Reshaping an antibody interface against the HECTD1 MIB/HERC2 domain

The starting design is an antibody Fv whose heavy chain (HC) lies across the strands of the MIB/HERC2 domain of the human E3 ubiquitin ligase HECTD1, while its light chain (LC) reaches a neighbouring loop. All structures and binding outcomes here are predictions, with no experimental measurements behind them.

Target sequence: VRSQVLKYMVPGARVIRGLDWKWRDQDGSPQGEGTVTGELHNGWIDVTWDAGGSNSYRMGAEGKFDLKLAPGY

Starting design: VH: QVQLVQSGAEVKKPGASVKVSCKASGYTFTFYFINWMRQAPGQGLEWMGWINAISGNTKYADKFQGRVTFTLDTSISTAYMELSRLRSDDTAVYYCARIVVTRSEQSAYWGQGTLVTVSS VL: DVVMTQSPLSLPVTLGQPASISCRSSQSVPEEYSFNYLHWYLQKPGQSPQLLIYKISNRLSGVPDRFSGSGSGTDFTLKISRVEAEDVGVYYCMQDEGGIYTFGQGTKLEIK

Predicted starting complex, target first:
Amino acid sequence: VRSQVLKYMVPGARVIRGLDWKWRDQDGSPQGEGTVTGELHNGWIDVTWDAGGSNSYRMGAEGKFDLKLAPGY
Amino acid sequence: QVQLVQSGAEVKKPGASVKVSCKASGYTFTFYFINWMRQAPGQGLEWMGWINAISGNTKYADKFQGRVTFTLDTSISTAYMELSRLRSDDTAVYYCARIVVTRSEQSAYWGQGTLVTVSS
Amino acid sequence: DVVMTQSPLSLPVTLGQPASISCRSSQSVPEEYSFNYLHWYLQKPGQSPQLLIYKISNRLSGVPDRFSGSGSGTDFTLKISRVEAEDVGVYYCMQDEGGIYTFGQGTKLEIK
Repeated sequence: VRSQVLKYMVPGARVIRGLDWKWRDQDGSPQGEGTVTGELHNGWIDVTWDAGGSNSYRMGAEGKFDLKLAPGY
Repeated sequence: QVQLVQSGAEVKKPGASVKVSCKASGYTFTFYFINWMRQAPGQGLEWMGWINAISGNTKYADKFQGRVTFTLDTSISTAYMELSRLRSDDTAVYYCARIVVTRSEQSAYWGQGTLVTVSS
Repeated sequence: DVVMTQSPLSLPVTLGQPASISCRSSQSVPEEYSFNYLHWYLQKPGQSPQLLIYKISNRLSGVPDRFSGSGSGTDFTLKISRVEAEDVGVYYCMQDEGGIYTFGQGTKLEIK
């Protein structure tokens, strides 16, 4: 998985869990899509999930990538 | 700054419906969801559910399923809560709230509350 | 369904003295990796609720350091080291389980 996706991870972008995901079912059960709601900051980015709730996820922090762009985005 | 402003107090008879508005400002309305809570006189807070302003998806607390409906008018950054078939024990202050707890934002903005009185 | 139980429900305190409020959840509040968090709110007389403590022990910006939260599993505590007049109101614990909120009954703190 290439980190080049970071330039598309802007507010409004649609995302799903990525390869380094460690956040159990925060993305829903079954896993779902979310929307990026803020700018990347110190390797973290904010997401609001369709299933409810918001959190910050690693997109570079700790060398990890919790998210990827949703299919069709 | 973030602000949620609710519609005014309402007096209703049993069996009627009420629709409370919640106008948001100071943030991107369609990035977050709006929670609805209520508080009966002399009692504690009770969660009614949320609406996701991005998708329009809703989640209703089981107690209110079938009687409450959340809607949006995103053109005016406004959320609505409609509660039908009112009973006297629906008398309460109703609140909307935008609550975000992330690494970059830890905030809870509540509307001022809307008193709904249900009496015969 | 989650049930949050607070004690005491009424808490009269002398100014300058400590106060302690307990909250017990019927379901464990797990690791932060699950969407299951414990928060504390204060509702001052005539006001909307305000967030005080998020994720058990983190004070919101502007909340005085005399407030502290602690606990794990099912048992949580809010402490005020020295109660001031502005601390009067009803304190609620709240469990956020995947966007589902459950409030405790509230603890009314009063100056005696």

Numbering is sequential along each chain, and binder residues always carry HC or LC. HC F31 and HC Y32 rest near target T37, while HC F33 and HC W50 cover the target's turn from T48 to G53. In CDR-H3, HC T102 and HC S104 hydrogen-bond to target D46, and HC R103 lies against target W44. CDR-L1 meets the target loop from K22 to Q26.

Round 1 tries HC N57R, which is predicted to be severely damaging. The asparagine only grazes target D50. Arginine might seem a natural partner for that acid, but the model cannot place this variant reliably, so no contacts explain the result. The starting design stays.

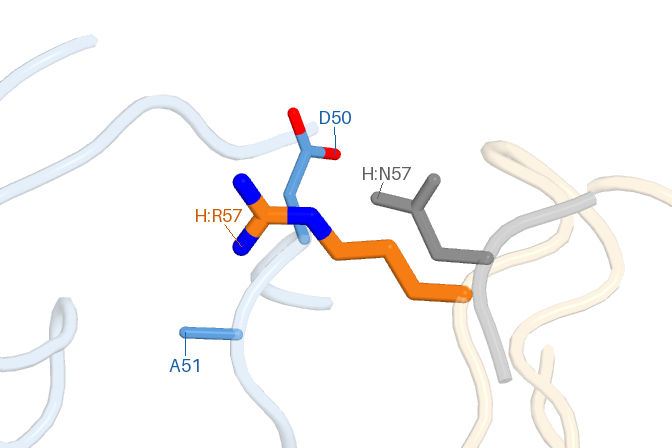
HC N57R near target D50 and A51, with the old side chain gray, the new one orange and target residues blue. Only one of the repeated predictions is pictured each time, with dashes for its possible hydrogen bonds; the description keeps to bonds found in a majority of the models.

Round 2 combines HC F33L, HC W50D and HC V101H, and the design is far less likely to bind, by the model. The leucine keeps target G52 but loses T48 and G53, the aspartate gives up tryptophan's hold on target A51 and G52, and the histidine remains peripheral. LC Y37 also loses its hydrogen bonds. Uncovering the turn is a plausible cause, though no replacement can be blamed alone. None is kept.

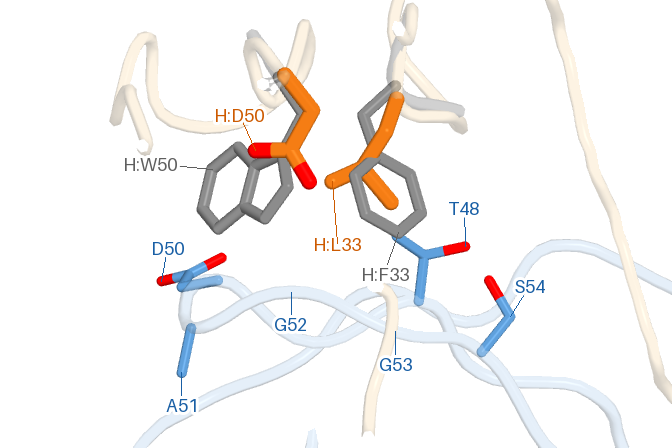
HC F33L and HC W50D beside target T48, A51, G52 and G53.

Round 3 brings HC F33H, HC S104L and LC F35G, together predicted to strengthen binding greatly. The histidine still covers target G52 and adds a hydrogen bond to the backbone of target W49, which a phenylalanine ring cannot make. The leucine trades serine's hydrogen bond to target D46 for a seat among target H41, W44, I45 and D46, and its backbone bonds to target S56. The glycine surrenders phenylalanine's contacts with target G53 and S54 and hardly reaches Q26.

The gains presumably outweigh that loss and the new closeness of acidic HC E105 to target D46, but the credit cannot be divided. All three replacements enter the best design so far.

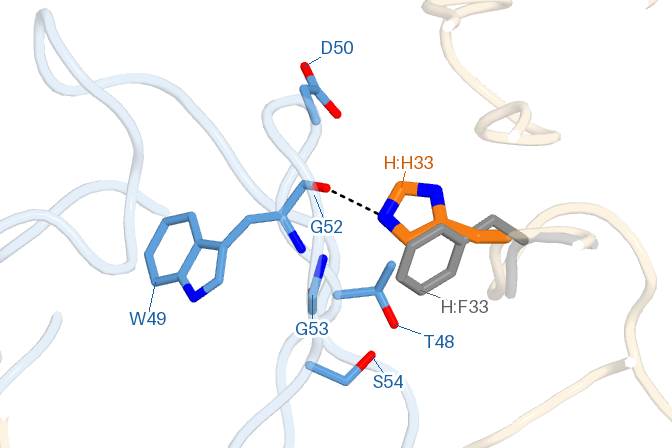
HC F33H with target T48, W49, G52 and G53.

Round 4 makes LC Y33E, which is predicted to be slightly advantageous. Both residues lie against target K22 and W23 and bond through their backbone to target Q26. Glutamate turns the hydrogen bond with target K22 into a salt bridge, and this charge pairing probably supplies the small gain. It is carried forward.

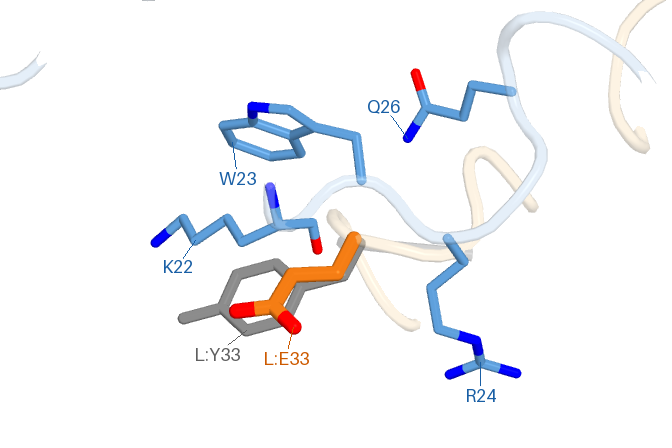
LC Y33E beside target K22, W23, R24 and Q26.

Round 5 pairs HC V101I with LC G98K and is predicted to be tolerated, without benefit. Isoleucine, like valine, only skims target S54. The lysine forms a salt bridge with target D25, beyond glycine's reach, while CDR-L1 rearranges its hydrogen bonds to target Q26. A new salt bridge need not improve a design, and neither replacement is kept.

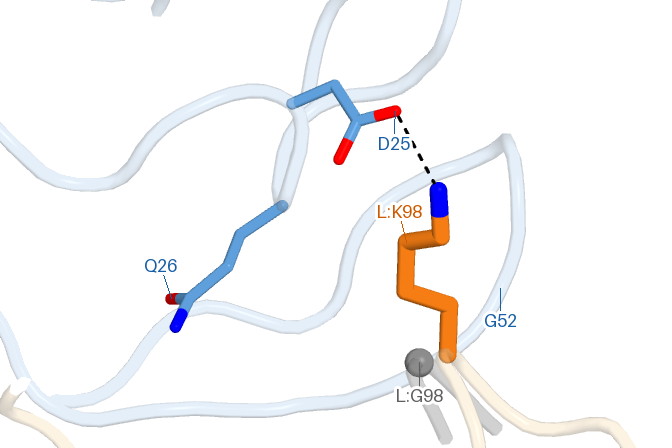
LC G98K with target D25, Q26 and G52.

Round 6 tries HC Y32G with LC E33Y, a pair predicted to weaken binding. Glycine removes the ring resting on target T37, and neighbouring HC F31 loses contact with target G12 and T35, along with its backbone bond to target T48. The LC tyrosine returns the salt bridge with target K22 to a hydrogen bond. Since that exchange matters only slightly in round 4, the loosened CDR-H1 probably adds to the cost. Both are discarded.

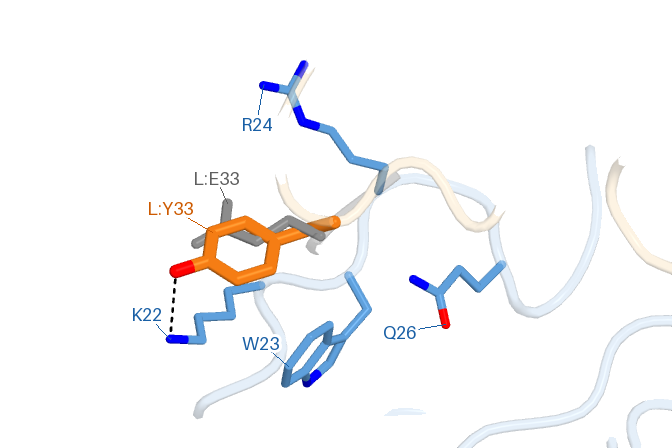
LC E33Y against target K22, W23, R24 and Q26.

Round 7 applies HC N57R to the best design so far, and predicted binding is essentially unchanged. Here the asparagine hydrogen-bonds to the backbone of target D50, whereas arginine leans on that residue without forming a salt bridge, apparently an even trade. It is not kept, but the contrast with round 1 shows how much a replacement depends on its surroundings.

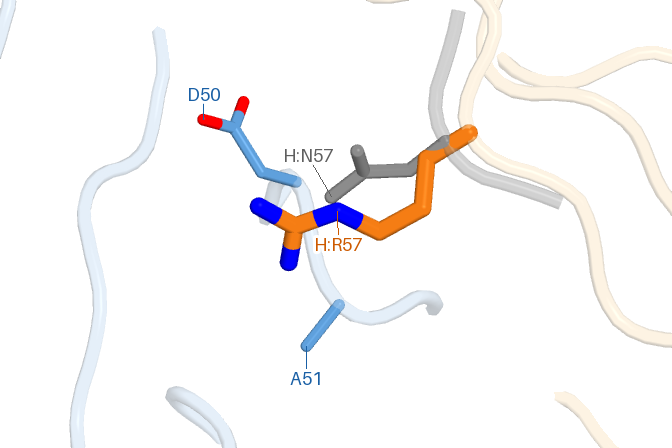
HC N57R next to target D50 and A51.

Round 8 makes HC R103L, leaving the design less likely to bind, by the model. Leucine preserves the contact with target W44 and the backbone bond to target S56, but no longer rests against that serine. Farther away, HC H33 loses target T48 and shifts its hydrogen bond from target W49 to G52. Arginine's long, charged side chain can pair well with tryptophan and may help seat the whole chain. It stays.

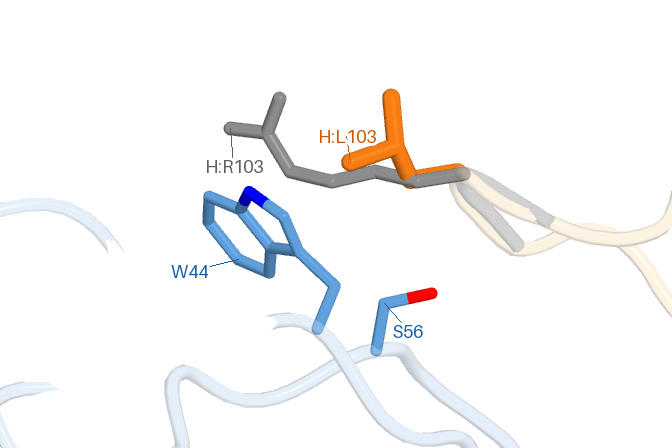
HC R103L with target W44 and S56.

Round 9 joins HC N57R and LC G98K, and the pair is predicted to strengthen binding slightly. The arginine exchanges asparagine's hydrogen bond for contact with target D50 and A51. Where glycine only brushed the turn, the lysine lies along target D25 and Q26, forms a salt bridge with D25, and makes a backbone-to-backbone bond with target G53. Neither brought a gain in its earlier rounds, so they may work together around the turn. Both are carried forward.

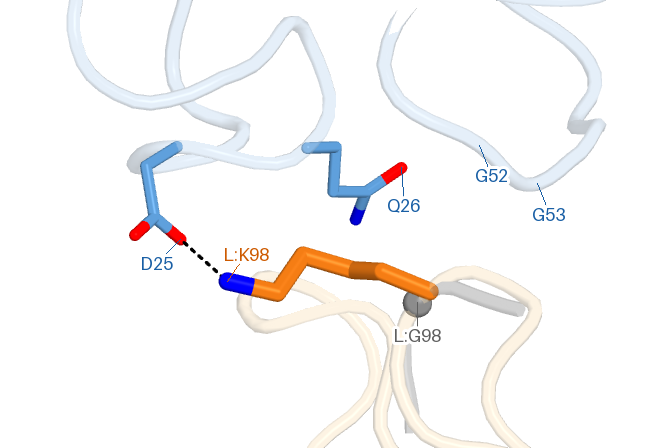
LC G98K among target D25, Q26, G52 and G53.

Round 10 tests HC R57K with LC K98G, and the design is about as likely to bind, by the model. The HC lysine keeps target D50 but loses A51, and the LC glycine forfeits the salt bridge and backbone bond. These losses do not explain the level outcome, which cautions against treating either position as essential. The best design so far is unchanged.

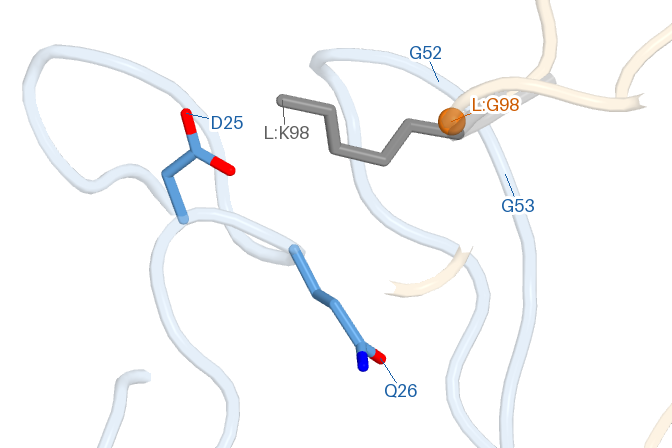
LC K98G near target D25, Q26, G52 and G53.

Round 11 introduces HC H33Q and HC R103V, together predicted to be damaging. Glutamine bonds to the backbone of target G53 instead of W49 and lacks the ring's contacts with target T48 and G52. Valine still meets target W44 and keeps the backbone bond to target S56. The contacts point toward the lost histidine, yet round 8 shows that removing the arginine can be costly by itself. Neither is adopted.

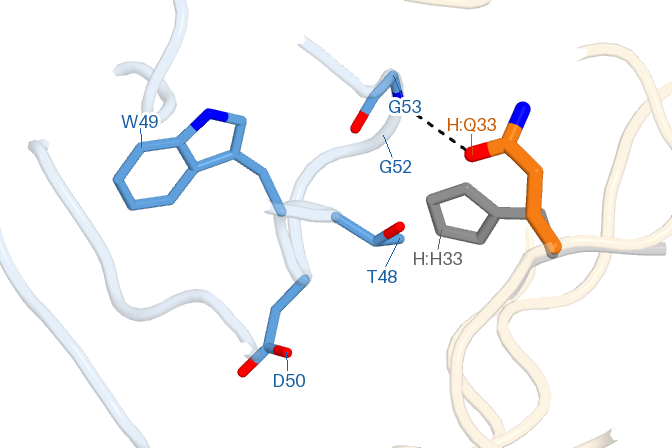
HC H33Q beside target T48, W49, G52 and G53.

Round 12 combines HC N52H, LC E31Y and LC E32H, which are predicted to be tolerated but no better. HC H52 settles against target D50 and LC Y31 makes a backbone bond to target R24, both at previously marginal positions. However, LC H32 loses the backbone bond to target Q26, and LC E33 loses its salt bridge. Gains and losses seem to cancel, and the set is dropped.

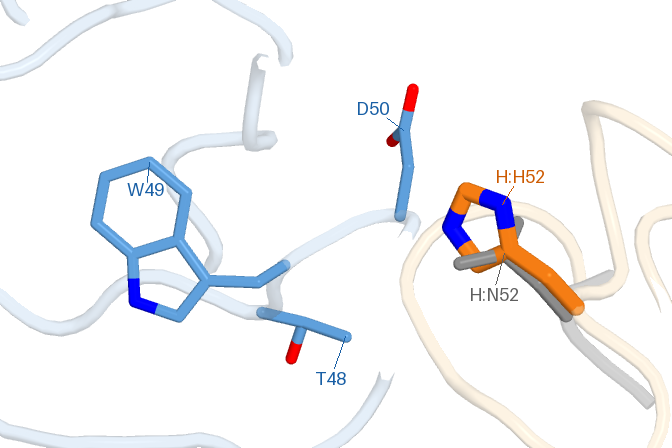
HC N52H with target T48, W49 and D50.

Round 13 makes LC P30E, LC E33Y and LC E97N, predicted neither to strengthen nor to weaken binding. LC E30 gains a salt bridge with target R24, where proline had no lasting contact, while LC Y33 gives up the one with target K22. LC position 97 stays clear of the target either way. One charge pair may substitute for another along this loop. Nothing is carried forward.

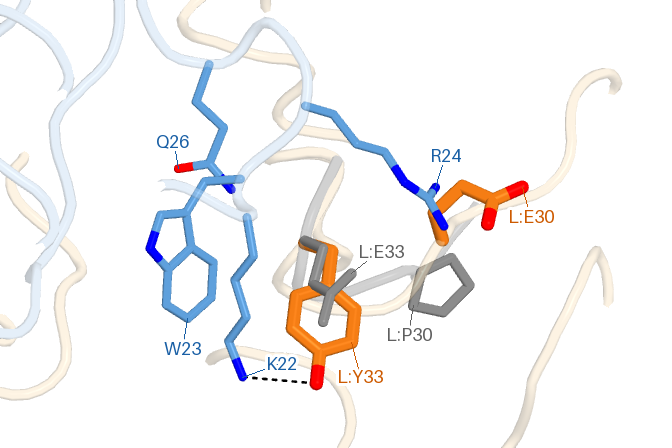
LC E33Y and LC P30E beside target K22, W23, R24 and Q26.

Round 14 tries HC H33F with LC K98F, and the result is less likely to bind, by the model. The HC phenylalanine touches target G53 but loses histidine's hold on target T48, W49 and G52. The LC phenylalanine spreads over target Q26, W49 and G52 through N55, at the expense of the salt bridge, and LC Y37 loses its bond to target N55. Broader nonpolar contact apparently fails to repay the lost polar interactions. Both are set aside.

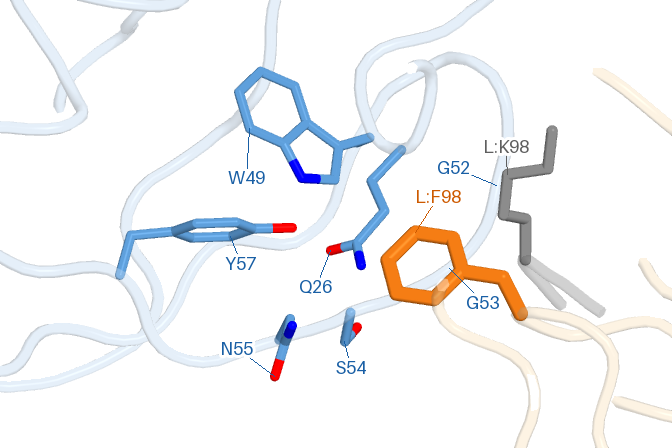
LC K98F among target Q26, W49, G52, G53, S54 and N55.

Round 15 makes HC T102H, which is predicted to weaken binding greatly. Threonine fits against target D46, S54 and N55 and hydrogen-bonds to target D46 and S56. Histidine keeps much of this, bonding to target S54 instead of S56, but HC L104 loses target W44, HC H33 loses target T48, and HC R57 loses target D50. The larger ring probably crowds a snug site and displaces other parts of the interface. Threonine stays.

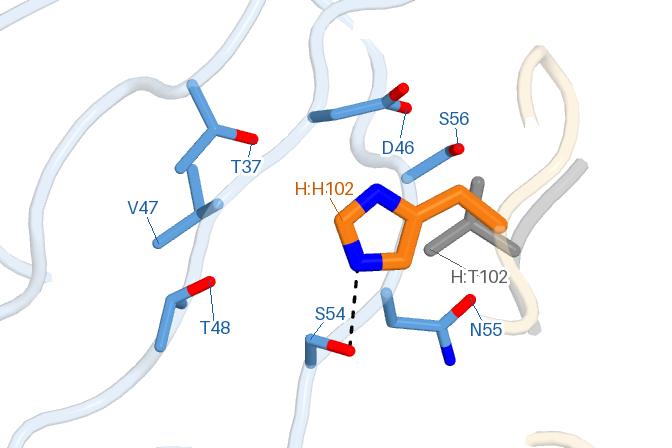
HC T102H against target D46, S54, N55 and S56.

The best design overall comes from round 9 and carries HC F33H, HC N57R, HC S104L, LC Y33E, LC F35G and LC G98K. Its interface is confidently modelled, and it is far more likely to bind than the start, by the model.

Final design: VH: QVQLVQSGAEVKKPGASVKVSCKASGYTFTFYHINWMRQAPGQGLEWMGWINAISGRTKYADKFQGRVTFTLDTSISTAYMELSRLRSDDTAVYYCARIVVTRLEQSAYWGQGTLVTVSS VL: DVVMTQSPLSLPVTLGQPASISCRSSQSVPEEESGNYLHWYLQKPGQSPQLLIYKISNRLSGVPDRFSGSGSGTDFTLKISRVEAEDVGVYYCMQDEKGIYTFGQGTKLEIK

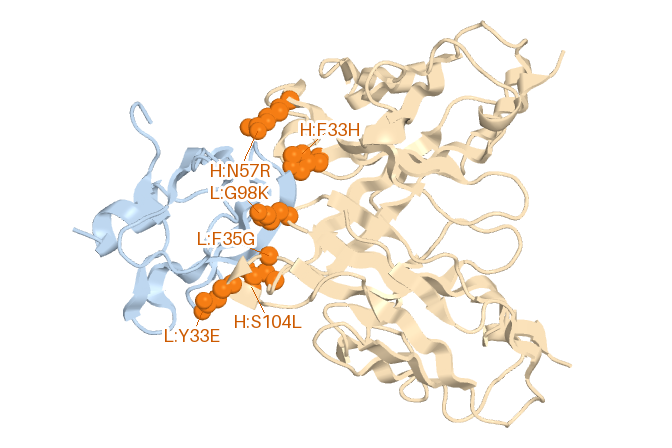
The whole final complex, with the target pale blue, the binder pale orange and side chains that differ from the start as orange spheres.

Against this target, the predictions favor a CDR-H3 fitted closely to the strands around target W44, D46 and S56: small, polar threonine at HC 102, arginine at HC 103 and nonpolar leucine at HC 104. Around target T37 and the T48 to G53 turn, they favor aromatic residues at HC 31, HC 32 and HC 50, with a histidine at HC 33 that both covers the surface and bonds to exposed backbone. Of these preferences, only those at HC 102 and HC 103 rest on single replacements, and HC 31 rests on contacts alone.

At the edges, complementary charge offers smaller, context-dependent predicted gains: an acid at LC 33 facing target K22, and basic residues at LC 98 and HC 57 near target D25 and D50. The predictions argue against a bulky ring at HC 102, shorter aliphatic side chains at HC 103, stripping the HC's aromatic cover, and trading well-placed polar bonds for more hydrophobic contact.